Biochemist: The target is a DUF2384 domain-containing protein from Bosea: MTEKFRHRSVVKNLSPEEAGQVILSIIEPRFASADVAYAWFRSEPLTGLSGRSALQLIAEGRAEAFLEYVEAIDAGVYA

The starting antibody Fv, numbered sequentially along each chain, is: VH: EVQLVESGGGLVQPGGSLRLSCAASGFTFKYFSIHWVRQAPGKGLEWVARIQISNGNTRYADSVKGRFTISADTSKNTAYLQMNSLRAEDTAVYYCAKDLIVGGLGGMDVWGQGTLVTVSS VL: DIQMTQSPSSLSASVGDRVTITCRASQDLTDNGLDGLAWYQQKPGKAPKLLIYWASTLKSGVPSRFSGSGSGTDFTLTISSLQPEDFATYYCQQTYSDPFTFGQGTKVEIK

Co-folded model of the target and the binder:
Amino acid sequence: MTEKFRHRSVVKNLSPEEAGQVILSIIEPRFASADVAYAWFRSEPLTGLSGRSALQLIAEGRAEAFLEYVEAIDAGVYA
Amino acid sequence: EVQLVESGGGLVQPGGSLRLSCAASGFTFKYFSIHWVRQAPGKGLEWVARIQISNGNTRYADSVKGRFTISADTSKNTAYLQMNSLRAEDTAVYYCAKDLIVGGLGGMDVWGQGTLVTVSS
Amino acid sequence: DIQMTQSPSSLSASVGDRVTITCRASQDLTDNGLDGLAWYQQKPGKAPKLLIYWASTLKSGVPSRFSGSGSGTDFTLTISSLQPEDFATYYCQQTYSDPFTFGQGTKVEIK
Repeated sequence: MTEKFRHRSVVKNLSPEEAGQVILSIIEPRFASADVAYAWFRSEPLTGLSGRSALQLIAEGRAEAFLEYVEAIDAGVYA
Repeated sequence: EVQLVESGGGLVQPGGSLRLSCAASGFTFKYFSIHWVRQAPGKGLEWVARIQISNGNTRYADSVKGRFTISADTSKNTAYLQMNSLRAEDTAVYYCAKDLIVGGLGGMDVWGQGTLVTVSS
Repeated sequence: DIQMTQSPSSLSASVGDRVTITCRASQDLTDNGLDGLAWYQQKPGKAPKLLIYWASTLKSGVPSRFSGSGSGTDFTLTISSLQPEDFATYYCQQTYSDPFTFGQGTKVEIK
């Protein structure tokens, strides 16, 4: 998990559909269920990213910025 | 390598039943919804049903509600369509497909080859 | 249910032609800046193939001569220079809410 974040290039140059699958695999273990992860992925506004959801960031080609945000959360910046 | 394979189609009389299977491989099954889409001979595509694998939630087209049941077995990476009380108008090629990104408004990126269901006396 | 109306139902075209197919939804398909609209190509005896999703995003591996445009209720698929392998039936689908309805299809034929 942590190694994937330090190598956020794992989503570099991926299509939105490819990046989405990678990102779901990264975030899903952080949630009580895949269902909760999906609701978050689609709809949860990310305050530090102008209120975009993870899905919106992927659609905008900003999957790397999303992984930076998750890394900040893991470092305890956003409890 | 991502693949969906349908099976279970065949000839059945009106009022009869069939169960279709959709075997999935090459992707993480629980991250997606599986859809069934049918196409009557010479006709367009008609969405039939879906199941969200993660929570088991199902949805159906009005034309099949109460007669068809979609389900999944995550241990076998397989979705099913149980079709009861079949009618002539259910005659079609049945495709299973996975959504491109769960909940993401994207279409269906991987489709099986289709399995033919013929309802005729 | 959201109704999807494609136009035209069929067209004849030559290799090299610019082809335009339209799709109209009975309600707005926009959700948080993304349009729930997909385009598919289907050849006889084959499953549909996804070309475009989110109205304008090209599926990876699809040739760049295909493009999608529009938003809200009015959408367009364009083939900039028709190739022999592009003779097929094309469908739009709203992916906004179930039931995820398809347009009736547009058959693109030679000449």

Structural biologist: All structures here, and all verdicts on binding, are computed rather than measured.

Biochemist: The first step is H:Y31V/H:N55Y/H:V102L/L:Y53V, with H: and L: marking the heavy and light chains and unprefixed residues belonging to the target. What do the original side chains touch?

Structural biologist: H:Tyr31 lies against Leu24, Ser25, Glu28 and Tyr38, and H:Val102 against Tyr38. H:Tyr31, H:Asn55 and L:Tyr53 hydrogen-bond to Glu28, Asp35 and Glu17, respectively. The variant is predicted to bind far more weakly. No reliable pose emerges, possibly because three polar partners for target carboxylates are replaced at once.

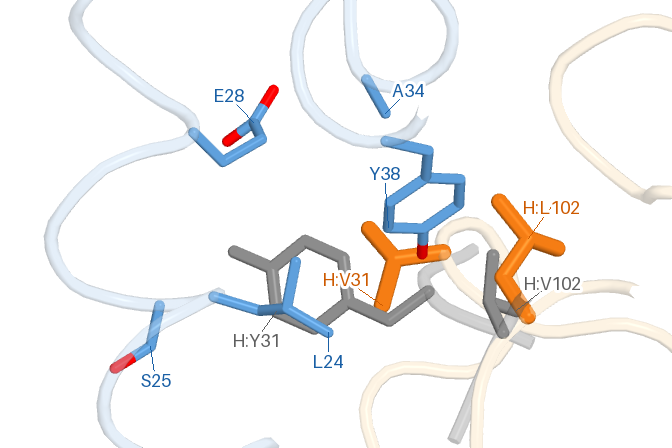
H:Y31V/H:V102L overlaid on the starting pose near Leu24, Glu28 and Tyr38, with old side chains gray, new ones orange and target residues blue. Only one of the repeated predictions is pictured each time, with dashes for its possible hydrogen bonds; only those that persist from model to model count as bonds in the text.

Biochemist: What about H:F32Y/H:V102P/H:G103V?

Structural biologist: H:Phe32 rests on Gln21, H:Val102 on Tyr38, and the H:Gly103 backbone hydrogen-bonds to Arg42. Predicted binding is essentially unchanged. The tyrosine bonds to Gln21, proline meets Leu24, and the new valine covers Tyr38 while keeping the backbone bond. Losing the H:Tyr31 bond to Glu28 and the H:Ile101 contact with Leu55 may cancel those gains.

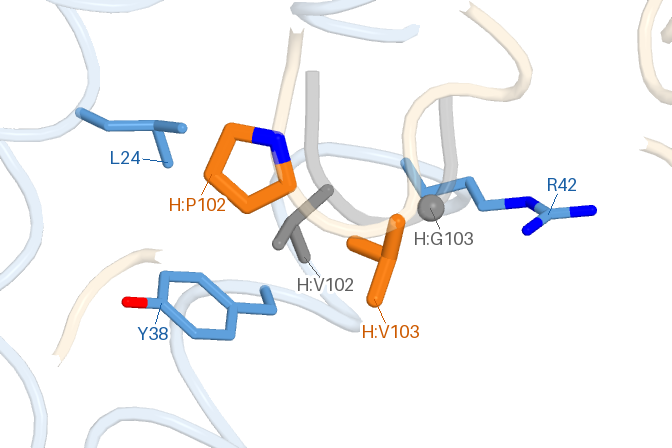
H:V102P/H:G103V beside Leu24, Tyr38 and Arg42.

Biochemist: And H:L100V/H:V102P/H:G103V?

Structural biologist: H:Leu100 leans on Glu17, and the other two start as before. This is expected to help, and becomes the template for further mutations. H:Val100 still touches Glu17, H:Pro102 reaches Leu24 and H:Val103 covers Tyr38, this time without the losses nearby. Extra nonpolar contact and a stiffer CDR-H3 are plausible reasons.

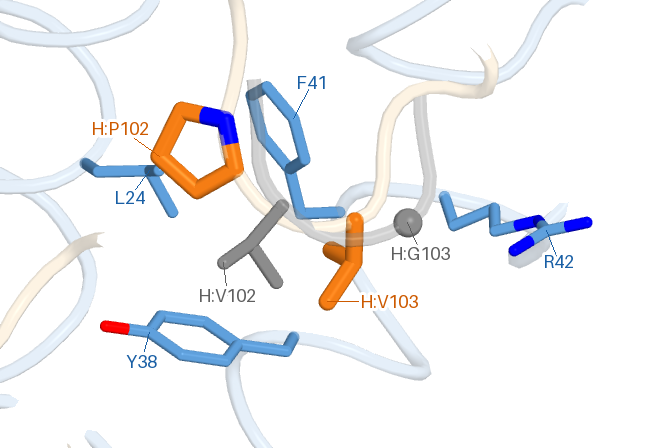
H:V102P/H:G103V among Leu24, Tyr38, Phe41 and Arg42.

Biochemist: Next comes H:F32Y/H:Q52R/L:N32L.

Structural biologist: H:Phe32 contacts Gln21, H:Gln52 only grazes Asp35 and Tyr38, and L:Asn32 bonds to Gln56 through its backbone. The combination is predicted to impair binding. Yet H:Tyr32 bonds to Gln21, H:Arg52 forms a salt bridge with Asp35, and L:Leu32 adds packing on Arg42. These contacts don't explain the decline.

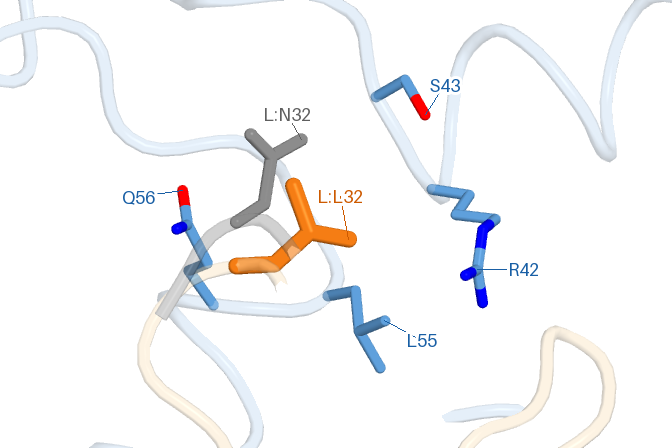
L:N32L near Arg42, Leu55 and Gln56.

Biochemist: How does H:Q52R/H:G104D/L:T30I/L:N32L fare?

Structural biologist: H:Gln52 and L:Asn32 start as just described, H:Gly104 skims Leu55, and L:Thr30 has no lasting contact. The set is expected to enhance affinity, so all four enter the template. H:Arg52 now packs against and hydrogen-bonds to Tyr38, and L:Leu32 lies along Arg42. H:Val103 gains Leu55 but loses its Arg42 bond, while H:Asp104 and L:Ile30 make little or no contact. Repacking may be responsible, though no single mutation can be credited.

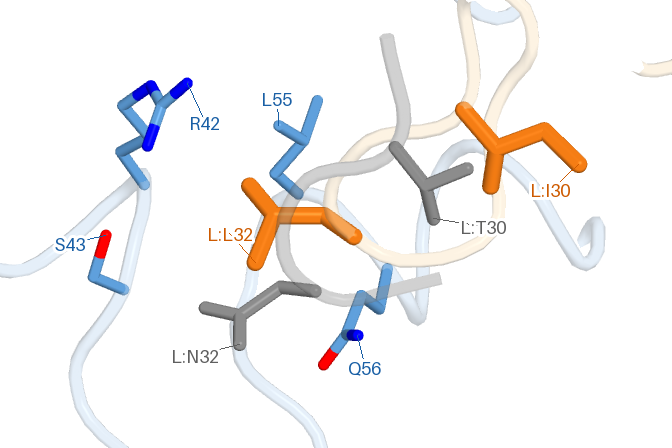
L:T30I/L:N32L with Arg42, Ser43, Leu55 and Gln56.

Biochemist: What happens with H:D104E/L:Y53I?

Structural biologist: H:Asp104 merely brushes Tyr38, whereas the framework residue L:Tyr53 packs on Glu17 and hydrogen-bonds to its side chain and backbone. The pair is expected to hurt badly, and the template stays. There is no dependable pose to inspect, but I suspect the tyrosine's loss, since isoleucine cannot supply those bonds.

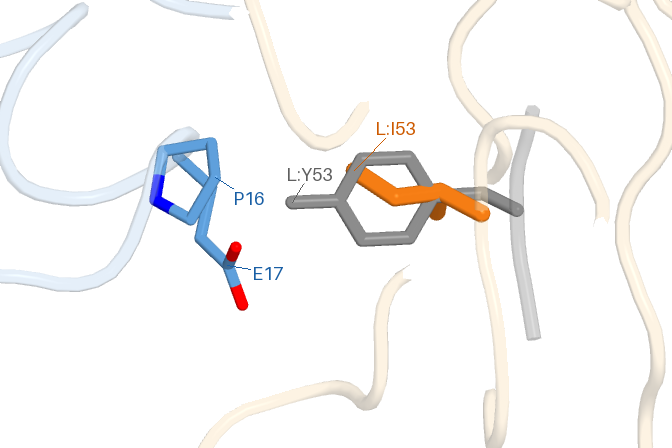
L:Y53I next to Pro16 and Glu17.

Biochemist: Then H:F32L/L:S60T?

Structural biologist: H:Phe32 sits on Gln21, and L:Ser60 bonds to Glu17 through both backbone and hydroxyl. This variant is predicted to bind more weakly. Threonine keeps those bonds and adds one to Ser15, but leucine no longer holds Gln21, and H:Ser54 loses a bond to Asp35. Reaching Gln21 may take an aromatic ring.

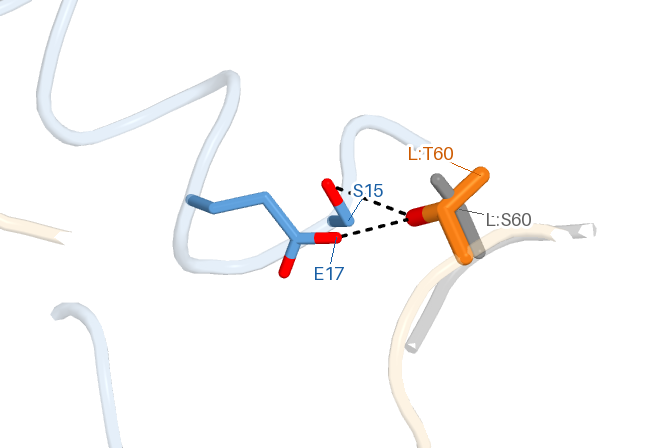
L:S60T beside Ser15 and Glu17.

Biochemist: What do you get for H:R52V/L:L34F/L:Y53T?

Structural biologist: H:Arg52 engages Tyr38, L:Leu34 nestles against Leu55 and Ala59, and L:Tyr53 grips Glu17. The mutations are expected to reduce affinity sharply. The model finds no convincing pose. Threonine is probably too short to replace tyrosine, though crowding by phenylalanine or losing the arginine could also matter.

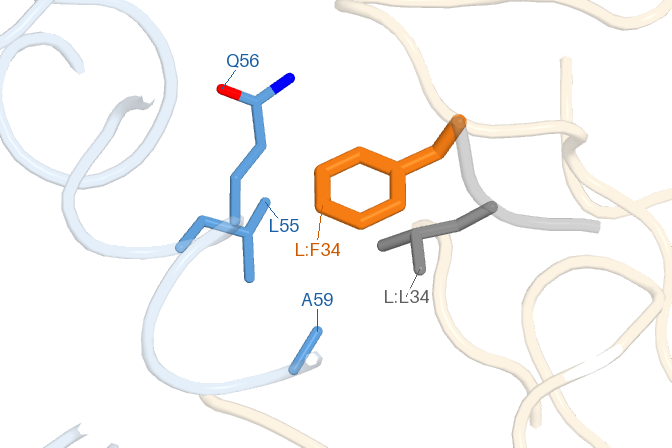
L:L34F facing Leu55, Gln56 and Ala59.

Biochemist: Now H:F32Y/H:D104G/L:L32G.

Structural biologist: H:Phe32 touches Gln21, H:Asp104 is at the fringe of Tyr38, and L:Leu32 covers Arg42 while its backbone bonds to Gln56. These are predicted to impair binding. H:Tyr32 bonds to Gln21 and L:Gly32 keeps the Gln56 bond, but the Arg42 packing goes, as do H:Val103's contact with Leu55 and L:Tyr53's bond to the Glu17 backbone. Two glycines may also loosen the loops.

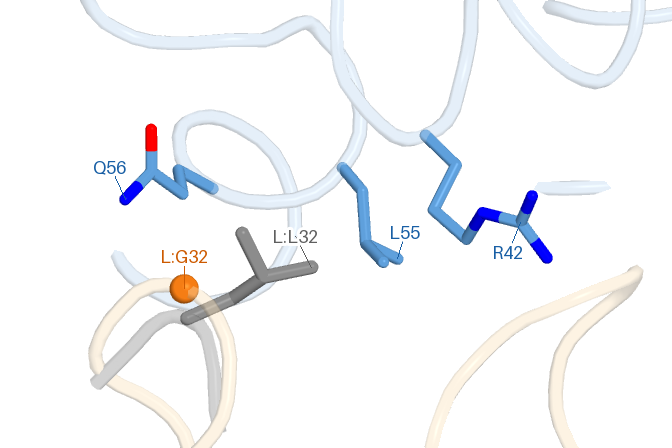
L:L32G near Arg42, Leu55 and Gln56.

Biochemist: And H:F32Y/H:V103G/L:L32G?

Structural biologist: The two residues numbered 32 start as in the previous step, and H:Val103 fits against Tyr38, Phe41 and Leu55. This is expected to hurt. H:Tyr32 bonds to Gln21, and H:Gly103 makes backbone bonds to Tyr38 and Arg42, but these apparently cannot replace the packing of valine and leucine.

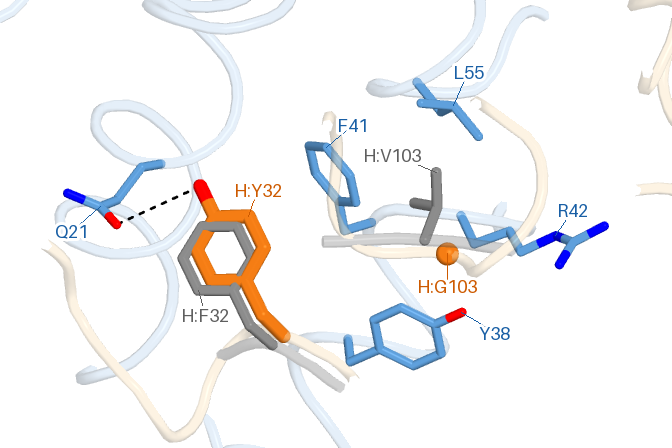
H:F32Y/H:V103G with Gln21, Tyr38, Phe41, Arg42 and Leu55.

Biochemist: What about L:L32G/L:D35N?

Structural biologist: L:Leu32 contacts Arg42 and Gln56, while L:Asp35 has no stable partner on the target. Weaker binding is predicted, so the template is retained. Glycine preserves only the Gln56 bond, and asparagine finds no partner either. Every variant with L:Gly32 falls behind, suggesting that covering Arg42 matters, although that mutation never appears alone.

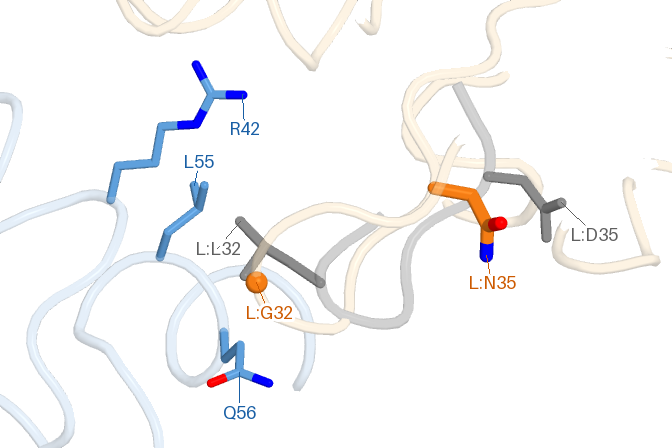
L:L32G/L:D35N in the vicinity of Arg42, Leu55 and Gln56.

Biochemist: The next step is H:F32Y/L:T95A.

Structural biologist: H:Phe32 packs against Gln21, and L:Thr95 makes no steady contact. The pair is predicted to improve binding and joins the template. Tyrosine keeps the packing and adds a hydrogen bond to Gln21, while alanine stays off the target. That bond may contribute, but it also appears in variants that fare no better, so the accompanying mutations seem to matter.

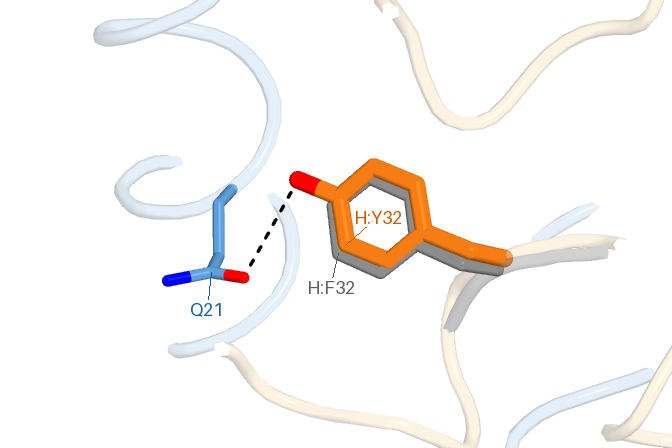
H:F32Y against Gln21.

Biochemist: How about H:V103L/L:G33E/L:Y53M?

Structural biologist: H:Val103 now touches Phe41, Arg42 and Leu55, L:Gly33 just grazes Gln56, and L:Tyr53 holds Glu17. Together they are expected to reduce affinity. Leucine shifts to Tyr38 and Arg42, leaving Phe41 and Leu55, and H:Arg52 lets go of Tyr38. Methionine packs on Glu17 without the hydrogen bonds. These losses probably outweigh a new salt bridge from L:Glu33 to the target's Arg52.

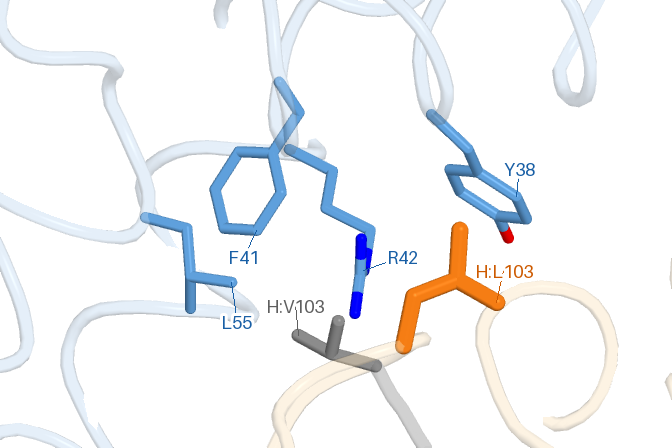
H:V103L among Tyr38, Phe41, Arg42 and Leu55.

Biochemist: And L:G33D/L:Y96R/L:F100W?

Structural biologist: L:Gly33 lies at the edge of Gln56, and neither L:Tyr96 nor L:Phe100 steadily touches the target. This variant is predicted to bind more tightly, and becomes the template. L:Asp33 forms a salt bridge with the target's Arg52, now with L:Tyr53 intact, and H:Ile101 gains Gly20. Charge pairing is a likely contributor, though the two CDR-L3 mutations, still off the target, could act indirectly.

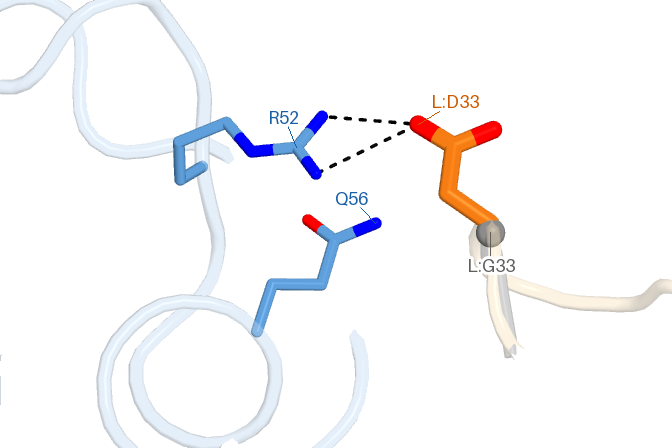
L:G33D with the target's Arg52 and Gln56.

Biochemist: What does H:Y31S/H:I101L/H:V103I do?

Structural biologist: H:Tyr31 spans Gln21, Leu24, Ser25 and Glu28, bonding to the last. H:Ile101 contacts Glu17, Gly20 and Leu55, and H:Val103 meets Arg42 and Leu55. The mutations are expected to hurt. Serine bonds to Tyr38 instead, leucine trades Glu17 and Leu55 for Gln21 and Phe41, and isoleucine adds Phe41. H:Lys30 also loses its salt bridge to Glu28. Giving up the broad hold on that helix is probably the main cost.

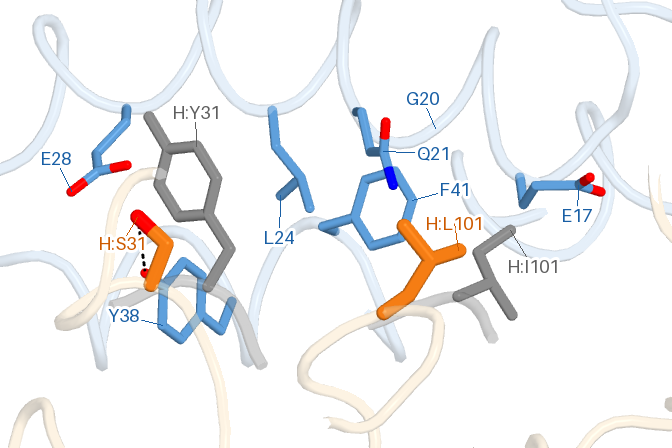
H:Y31S/H:I101L near Glu17, Gln21, Leu24, Glu28, Tyr38 and Phe41.

Biochemist: Which design comes out best overall?

Structural biologist: The template that includes L:G33D/L:Y96R/L:F100W. It also carries H:F32Y/H:Q52R/H:L100V/H:V102P/H:G103V/H:G104D and L:T30I/L:N32L/L:T95A, and is predicted to bind far more tightly than the start, with a confidently modelled interface.

Its sequence is: VH: EVQLVESGGGLVQPGGSLRLSCAASGFTFKYYSIHWVRQAPGKGLEWVARIRISNGNTRYADSVKGRFTISADTSKNTAYLQMNSLRAEDTAVYYCAKDVIPVDLGGMDVWGQGTLVTVSS VL: DIQMTQSPSSLSASVGDRVTITCRASQDLIDLDLDGLAWYQQKPGKAPKLLIYWASTLKSGVPSRFSGSGSGTDFTLTISSLQPEDFATYYCQQARSDPWTFGQGTKVEIK

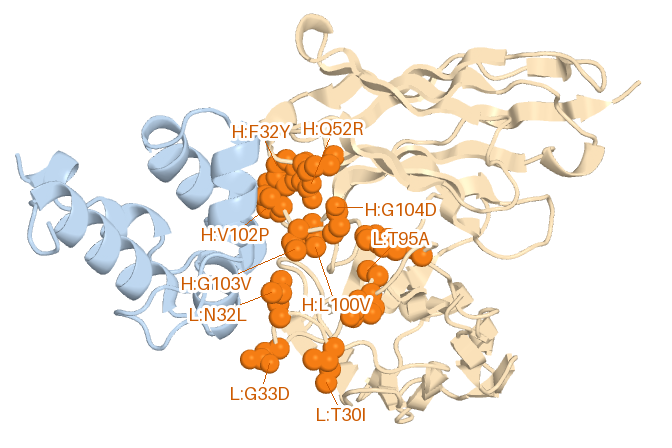
The final complex, with the target pale blue, the binder pale orange and the side chains that differ from the start as orange spheres.

Biochemist: So what does this target want from a binder?

Structural biologist: The predictions favor polar partners for its charged residues, around a compact nonpolar center. Glu17 takes hydrogen bonds from L:Tyr53 and L:Ser60 and a salt bridge from L:Lys59. Glu28 pairs with H:Lys30 and H:Tyr31, and Gln21 suits the ring and hydroxyl of H:Tyr32. The target's Arg42 and Arg52 call for acids, supplied by L:Asp31 and L:Asp33.

In the center, H:Ile101, H:Pro102 and H:Val103 cover Gly20, Leu24 and Leu55. L:Leu34 and L:Trp54 pack on Leu55 and Ala59, while the long side chains of L:Leu32 and H:Arg52 lie against Arg42 and Tyr38.

Since mutations always come in groups, the cautions are inferences. The predictions argue most against replacing L:Tyr53, and also against shrinking H:Tyr31 or H:Tyr32, putting glycine at L:32, and making H:Val103 either smaller or larger. A new hydrogen bond or salt bridge is no assurance of better predicted binding, especially when established contacts are lost along the way.